Q: The target is a death-on-curing family toxin from a type II toxin-antitoxin system of an unclassified Armatimonadota bacterium, and the binder is an antibody Fv.

Target sequence: MRQPRVLSLETIISIHDGWIARKGGSLGVWEPNVLQYAHEAQFSPYYEGLFKKAANLGGRITKEHAFVDGNKRTGYSCIQRFLALNGFSFRPSFSDAYEVFRRLALGTNVPGEITYEELAQWVEANALPLLMLESYDDD

Starting Fv: VH: EVKLQESGGGLVQPGGSLKLSCATSGFILLLYAMYWVRQTPEKRLEWVAYINNTGSTIYYPDTVKGRFTISRDNAKNTLYLQMSRLKSEDTAMYYCARLDRHKSLDYWGQGTTVTVSS VL: DIVLTQSPSSLSASLGDTITITCHASQNINDKLSWYQQKPGNIPKLLIYKASNLQTGVPSRFSGSGSGTGFTLTISSLQPEDIATYYCQQSKTYQITFGGGTKLEIK

Computed backbone of the complex, before any changes:
């Protein structure tokens, strides 16, 4: 049983800081425990399968507000990058992704929220196996 | 348990140099901005350096700018303060402190004493 | 720089008293004020963040209030372990500053 390839905390923060540099906002981690839990979701046995792992990686960053700013963009990019490392493309339509992440950012126990289970199903529905050799080694 | 431990203080003549270290444990240093704060013999508290979580943003007050250099090694969970061209007014207890999301210093080290005396 | 003026600079009170310490900011800092306790021979300890929020593990007899330029730390039912110097600190920006401290003694 092969463990997935994972994004390091350094890589997650680099993705975030890159978005802030391009789109503005404030740097910084808002909730360190959330970021740590999101990072650990990639290799936790509690989340079975790549799509649950991806949903809890990017979903926790967004829904639980891991950074001061840039959570939606960072969360989405982390899902995409994690799946690419593990042999899947992730390319939902722009409007679909916008709405899902808007609802995800509403938080927990509110009308219109997206749960982690719903997010995992949506991630799986929009992930396609790469039909070629792996794109690159993430060292 | 969050722990911060400074070292490297001592007695030095004016114009001298010291390098302080702050060893951290019980948390992931990469996730936190850090301050060096000093407490003078008159018991005043003053910030002397700020560094964000990655080290990409660094600030100093004018009183030490150009003489002090803050740095971090996140792989070793260690924060540093290089002090140069020390003056008598730099005599103080030096603390490293962790900045929380509310911009408060939620954990402080035990401090290391720097005495600049001729 | 944002100057914080604490008042009084020292205070003597009896066990069981309620006391207040004020901190005045030279400009509006919204709610970006923290309070610290430094017992004799010890390091500073965070008590209050964002003007009125009690840090985990701090007794409920400590409370904070204020916004803008005027802030108050209140200690009710003074205990012997409350002997300390108290500092306010603003963090409107990275250029954090501290008040001059208030030394509390118990008669």
């Amino acid at each position: 049983m092969r463990q997935p390839r994972v994004l390091s905390l350094e890589t997650i923060i680099s993705i975030h800081d890159g978005w802030i540099a391009r789109k503005g906002g404030s740097l910084g981690v808002w909730e360190p425990n959330v970021l740590q839990y999101a990072h650990e979701a990639q290799f936790s046995p509690y989340y079975e399968g790549l799509f649950k792992k991806a949903a809890n990686l990017g979903g926790r960053i967004t829904k639980e507000h891991a950074f001061v700013d840039g959570n939606k963009r960072t969360g989405y990019s982390c899902i995409q990058r994690f799946l690419a490392l593990n042999g899947f493309s992730f390319r939902p339509s722009f409007s679909d992704a916008y709405e899902v992440f808007r609802r995800l950012a509403l938080g927990t126990n509110v009308p219109g929220e997206i749960t982690y289970e719903e997010l995992a199903q949506w991630v799986e529905a929009n992930a396609l196996p790469l039909l070629m050799l792996e794109s690159y080694d993430d060292d | 348990e969050v722990k911060l431990q400074e070292s490297g203080g001592g007695l030095v003549q004016p114009g001298g140099s010291l390098k302080l270290s702050c060893a951290t444990s019980g948390f992931i240093l990469l996730l936190y901005a850090m301050y060096w704060v000093r407490q003078t013999p008159e018991k005043r508290l003053e910030w002397v350096a700020y560094i964000n979580n990655t080290g990409s943003t660094i600030y100093y007050p004018d009183t030490v700018k150009g003489r002090f250099t803050i740095s971090r090694d996140n792989a070793k969970n260690t924060l540093y303060l290089q002090m140069s061209r020390l003056k008598s007014e730099d005599t103080a207890m030096y603390y490293c402190a962790r900045l929380d999301r509310h911009k408060s210093l939620d954990y402080w080290g035990q401090g290391t004493t720097v005495t600049v005396s001729s | 720089d944002i100057v914080l003026t604490q008042s009084p600079s020292s205070l003597s009170a009896s066990l069981g008293d309620t006391i207040t310490i004020t901190c005045h900011a030279s400009q509006n800092i919204n709610d970006k004020l923290s309070w610290y306790q430094q017992k004799p021979g010890n390091i500073p300890k965070l008590l209050i963040y964002k003007a009125s929020n009690l840090q985990t593990g701090v007794p409920s007899r400590f409370s904070g209030s204020g916004s803008g330029t005027g802030f108050t730390l209140t200690i009710s039912s003074l205990q012997p372990e409350d002997i300390a110097t108290y500092y306010c600190q603003q963090s409107k920006t990275y250029q954090i500053t501290f008040g001059g401290g208030t030394k509390l003694e118990i008669k």

Where does the Fv sit?

A: On a helical surface including Leu9, Glu10, Ile13, Pro32 and Gln36, and the neighboring loop around Trp30 and Glu31. Binder residues are marked VH or VL and numbered sequentially along each chain; unmarked residues are the target's. All structures and binding changes here come from computation, not measurement.

Q: What does VH Thr54 to Ile, in CDR-H2, do?

A: Computed binding goes down sharply. The threonine only grazes Ile13 and Asp17, and the new design has no reliable pose, so contacts cannot explain the drop.

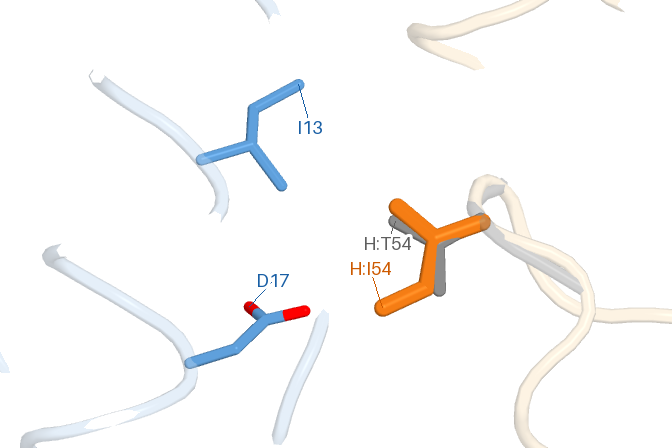
VH Thr54 to Ile, overlaid on the earlier pose near Ile13 and Asp17, with the old side chain gray, the new one orange and target residues blue. Each close-up shows one of several predicted models, with close polar atoms joined by dashes; the text counts only contacts that most of the models share.

Q: And VH Ala33 to Glu, in CDR-H1?

A: Predicted binding is improved, making this the current lead. Alanine has no steady contact, while the longer glutamate reaches Leu27 and Gly28. VH Asn52 also gains a hydrogen bond to Asp17, and VH Asn53 and VH Thr54 settle against Ile13, though VH Ile28 leaves Leu9 and VH Tyr32 leaves Pro32. The benefit may come from this wider reseating.

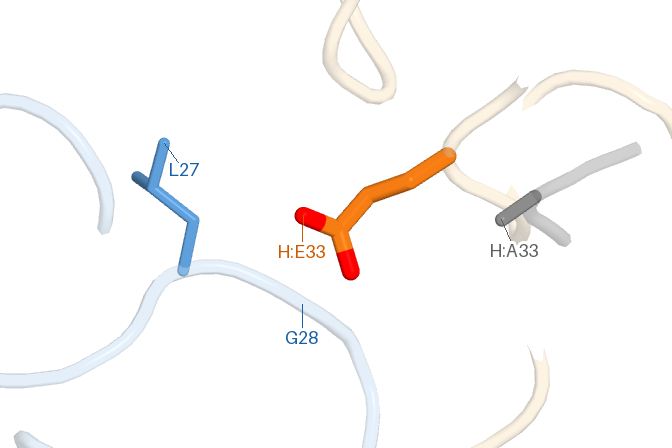
VH Ala33 to Glu, with Leu27 and Gly28.

Q: How does VH Leu30 to Ile, in the same loop, fare?

A: It is computed to be unfavorable. Either side chain lies against Leu9, Glu10 and Ile13, but the neighbors shift: VH Leu31 trades Gln36 for Leu35, VH Tyr32 regains Pro32, and VH Glu33 loses Gly28. These exchanges offer no clear cause.

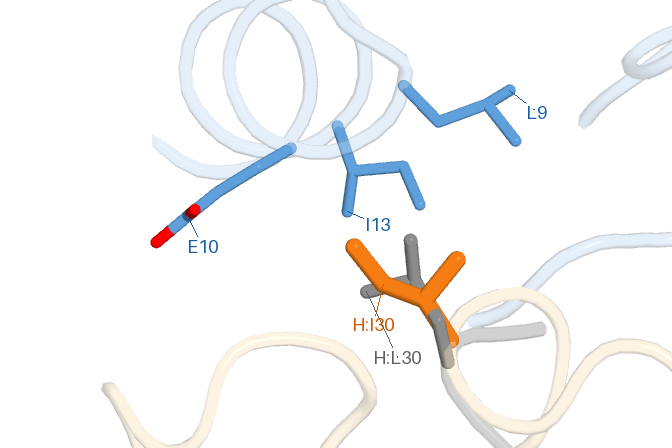
VH Leu30 to Ile, with Leu9, Glu10 and Ile13.

Q: What about VH Leu31 to Phe, next door?

A: Predicted binding is essentially unchanged, so the current lead stays. Leucine touches Pro32 and Gln36, whereas the ring rests on Leu9, Pro32 and Leu35. This greasy patch seems to accept either.

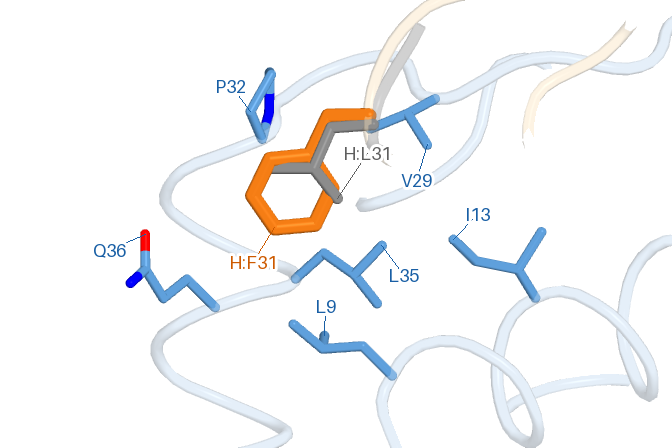
VH Leu31 to Phe, with Leu9, Pro32, Leu35 and Gln36.

Q: What happens with VH Ser56 to Thr plus VH Thr57 to Asp, in CDR-H2?

A: The design is predicted to bind more weakly. VH position 56 still only brushes Asp17, and VH position 57 still meets Leu27. Negative charge beside a leucine and near an acidic residue could be costly, but neither substitution is isolated.

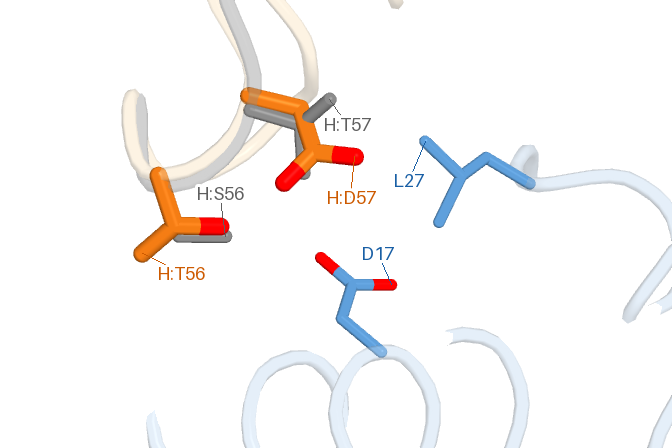
VH Ser56 to Thr and VH Thr57 to Asp, with Asp17 and Leu27.

Q: And VH Ile28 to Arg with VH Leu31 to Phe, in CDR-H1?

A: Computed binding goes up, and both join VH Glu33 in the current lead. Isoleucine hardly reaches Gln36, but the long, polar arginine hydrogen-bonds to it. The phenylalanine again covers Leu9, Pro32 and Leu35, and VH Thr54 gains a hydrogen bond to Asp17. Since phenylalanine alone is neutral, arginine probably supplies the gain, by itself or through the pairing.

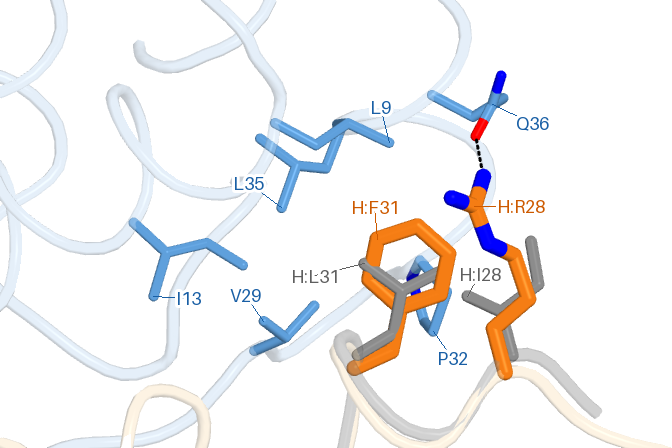
VH Ile28 to Arg and VH Leu31 to Phe, with Leu9, Pro32, Leu35 and Gln36.

Q: What does VH Ser56 to Asn do?

A: Computed binding stays about level, and the serine is kept. In the current lead it hydrogen-bonds to Asp17, while asparagine merely skims Ser14. That bond looks dispensable, perhaps because VH Asn52 and VH Thr54 also engage Asp17.

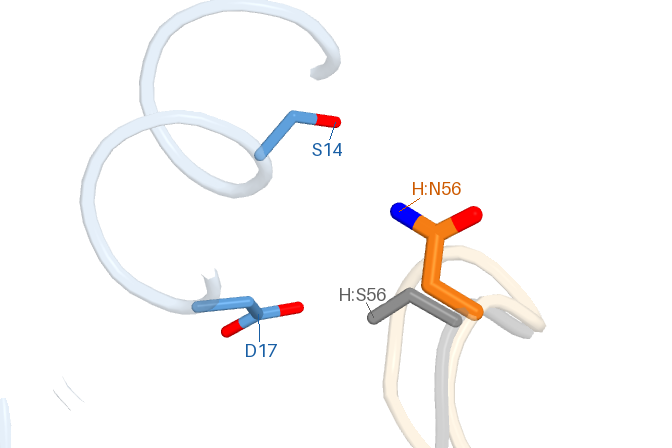
VH Ser56 to Asn, with Ser14 and Asp17.

Q: How about VH Leu30 to Pro with VH Arg101 to Leu, in CDR-H3?

A: Predicted binding is greatly reduced. The original leucine covers Leu9, Glu10 and Ile13; the arginine lies against Trp30, hydrogen-bonds to its backbone and forms a salt bridge with Glu31. No dependable pose emerges afterward. Proline may distort CDR-H1, and leucine cannot make arginine's polar contacts, so either could be responsible.

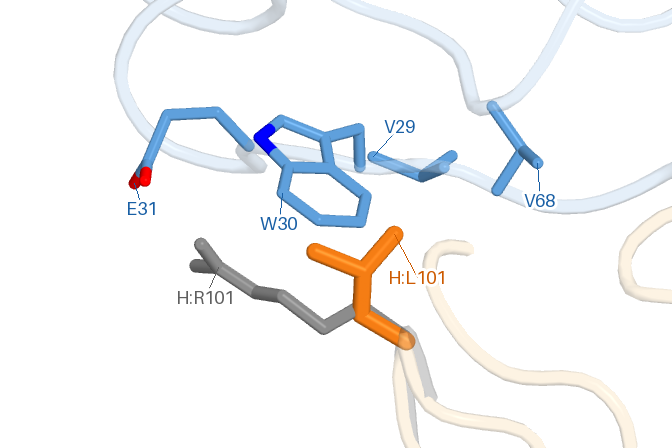
VH Arg101 to Leu, overlaid on the earlier pose near Trp30 and Glu31.

Q: And VH Asn52 to Ser, in CDR-H2, with VH Arg101 to Ile?

A: The pair is computed to be unfavorable. The shorter serine gives up the hydrogen bond to Asp17, only grazing it and Leu27. Isoleucine still touches Trp30 but loses the backbone bond and the Glu31 salt bridge, and VH His102 comes off Trp30. Losses at either position could account for the result.

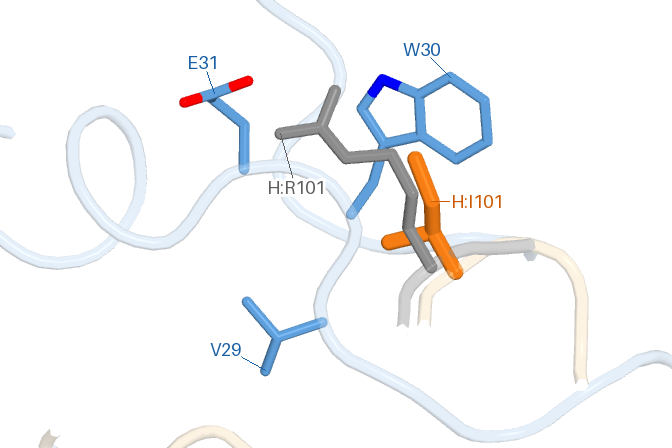
VH Arg101 to Ile, with Trp30 and Glu31.

Q: What comes of VH Thr54 to Ser plus VH Ser56 to Asp?

A: Computed binding goes down. Serine keeps threonine's hydrogen bond to Asp17 but, lacking the methyl group, loses Ile13. The new aspartate replaces a hydrogen bond to Asp17 with a like charge beside it. Repulsion and lost packing are both plausible causes.

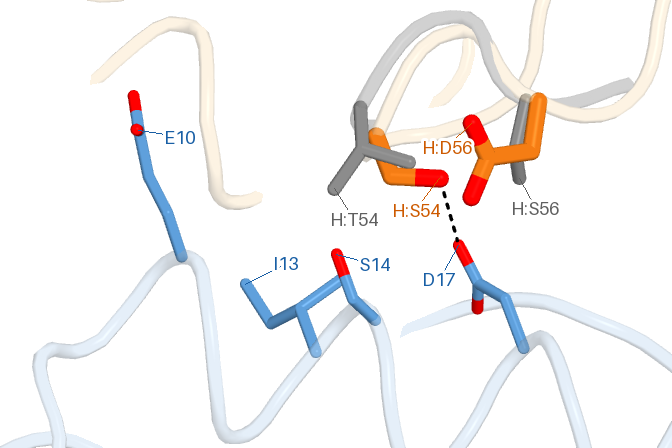
VH Thr54 to Ser and VH Ser56 to Asp, with Ile13 and Asp17.

Q: What about VH Leu30 to Ile together with VH Thr54 to Ile?

A: This design is predicted to bind more tightly and becomes the current lead. VH Ile30 keeps Leu9, Glu10 and Ile13, while VH Ile54 exchanges the Asp17 hydrogen bond for broader packing across Glu10, Ile13 and Ser14. VH Phe31 adds Gln36, and VH Arg28 loses its bond there. Each substitution alone is computed to be unfavorable in an earlier design, so their value apparently depends on each other or on the changes accumulated since.

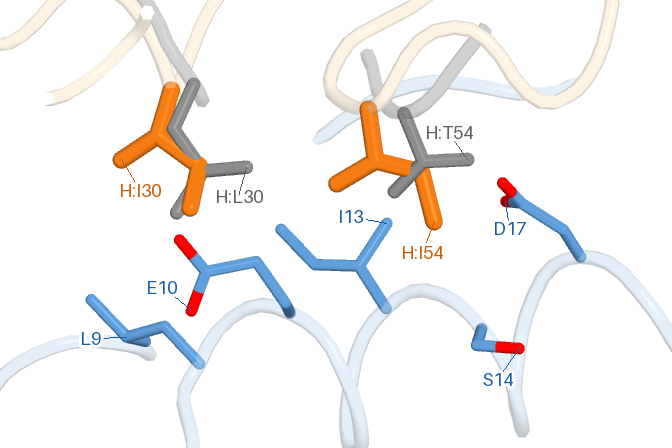
VH Leu30 to Ile and VH Thr54 to Ile, with Leu9, Glu10, Ile13, Ser14 and Asp17.

Q: And VH Thr57 to Gln with VH Arg101 to Pro?

A: Predicted binding is reduced. Glutamine touches Leu27 as threonine does. Proline retains contact with Trp30 but neither the backbone bond nor the Glu31 salt bridge, and VL Tyr94 loses its hydrogen bond to the Leu27 backbone. The lost polar contacts are a likely cause, though the substitutions cannot be separated.

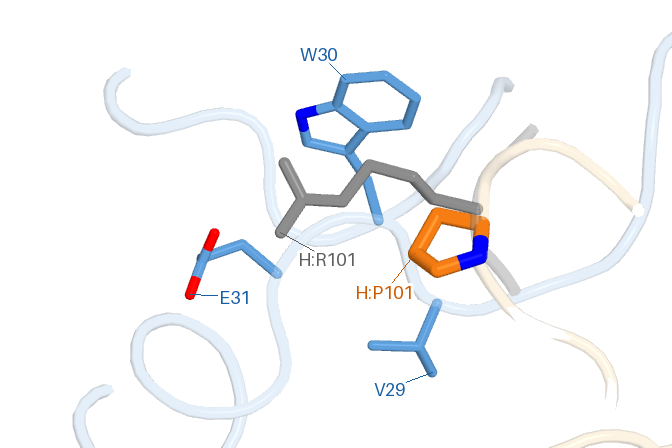
VH Arg101 to Pro, with Trp30 and Glu31.

Q: How does VH Asn52 to Lys fare?

A: Computed binding falls steeply. Lysine might seem a natural partner for Asp17, yet it loses asparagine's hydrogen bond and lies against Leu27 instead. VH Thr57 and VL Tyr94 lose their hold on Leu27, suggesting that the long side chain crowds them out.

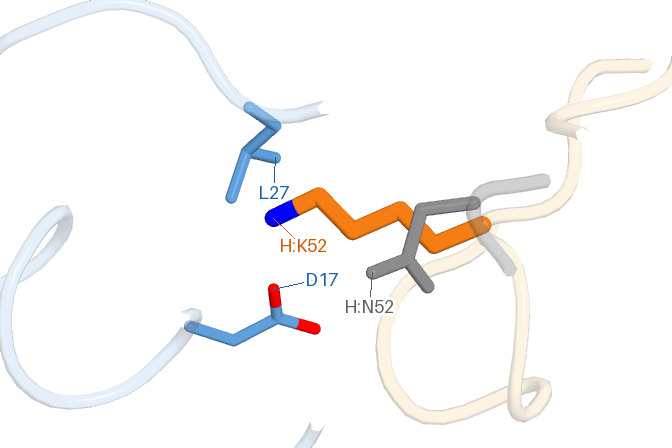
VH Asn52 to Lys, with Asp17 and Leu27.

Q: And VH Arg101 to Lys?

A: It is predicted to bind more weakly. Lysine preserves the Trp30 packing and Glu31 salt bridge, but not the hydrogen bond to the Trp30 backbone. Charge alone seems insufficient; arginine's broad guanidinium group can serve both partners.

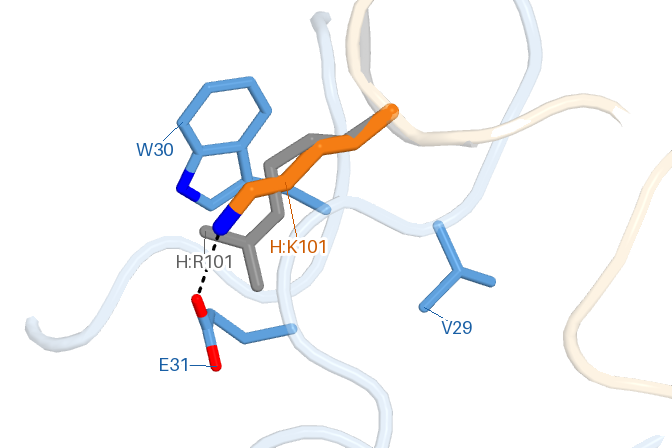
VH Arg101 to Lys, with Trp30 and Glu31.

Q: Which design is best overall?

A: The one carrying VH Arg28, Ile30, Phe31, Glu33 and Ile54. Its modelled interface is confident, and its predicted binding is greatly improved over the start.

Final Fv: VH: EVKLQESGGGLVQPGGSLKLSCATSGFRLIFYEMYWVRQTPEKRLEWVAYINNIGSTIYYPDTVKGRFTISRDNAKNTLYLQMSRLKSEDTAMYYCARLDRHKSLDYWGQGTTVTVSS VL: DIVLTQSPSSLSASLGDTITITCHASQNINDKLSWYQQKPGNIPKLLIYKASNLQTGVPSRFSGSGSGTGFTLTISSLQPEDIATYYCQQSKTYQITFGGGTKLEIK

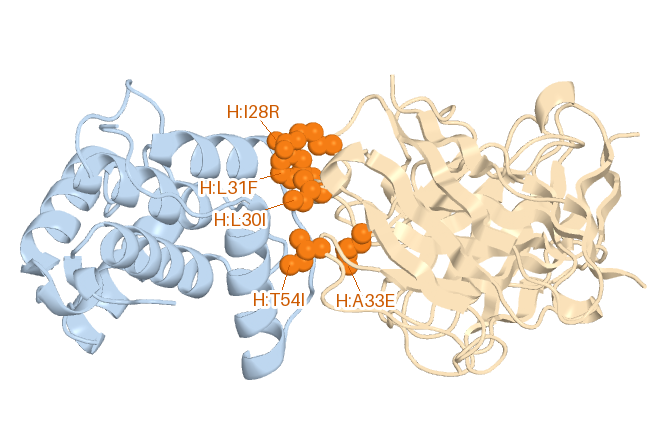
The final complex, with the target pale blue, the binder pale orange and side chains that differ from the start as orange spheres.

Q: What does this target want from a binder?

A: The predictions favor hydrophobic side chains at VH 30, 31 and 54, covering the helical surface around Leu9, Ile13 and Pro32, although the isoleucines help only together in the later design. They favor compact, neutral hydrogen-bonding residues facing Asp17, especially VH Asn52, with some latitude at VH 56. Along the target loop they favor VH Glu33 against Gly28, VH Thr57 and VL Tyr94 at Leu27, and VH Arg101 engaging both Trp30 and Glu31. VH Arg28 accompanies a gain, though its bond to Gln36 does not persist.

They argue against lysine at VH 52 and against replacing VH Arg101. On evidence from paired substitutions only, they also discourage aspartate at VH 56 or 57 and proline at VH 30.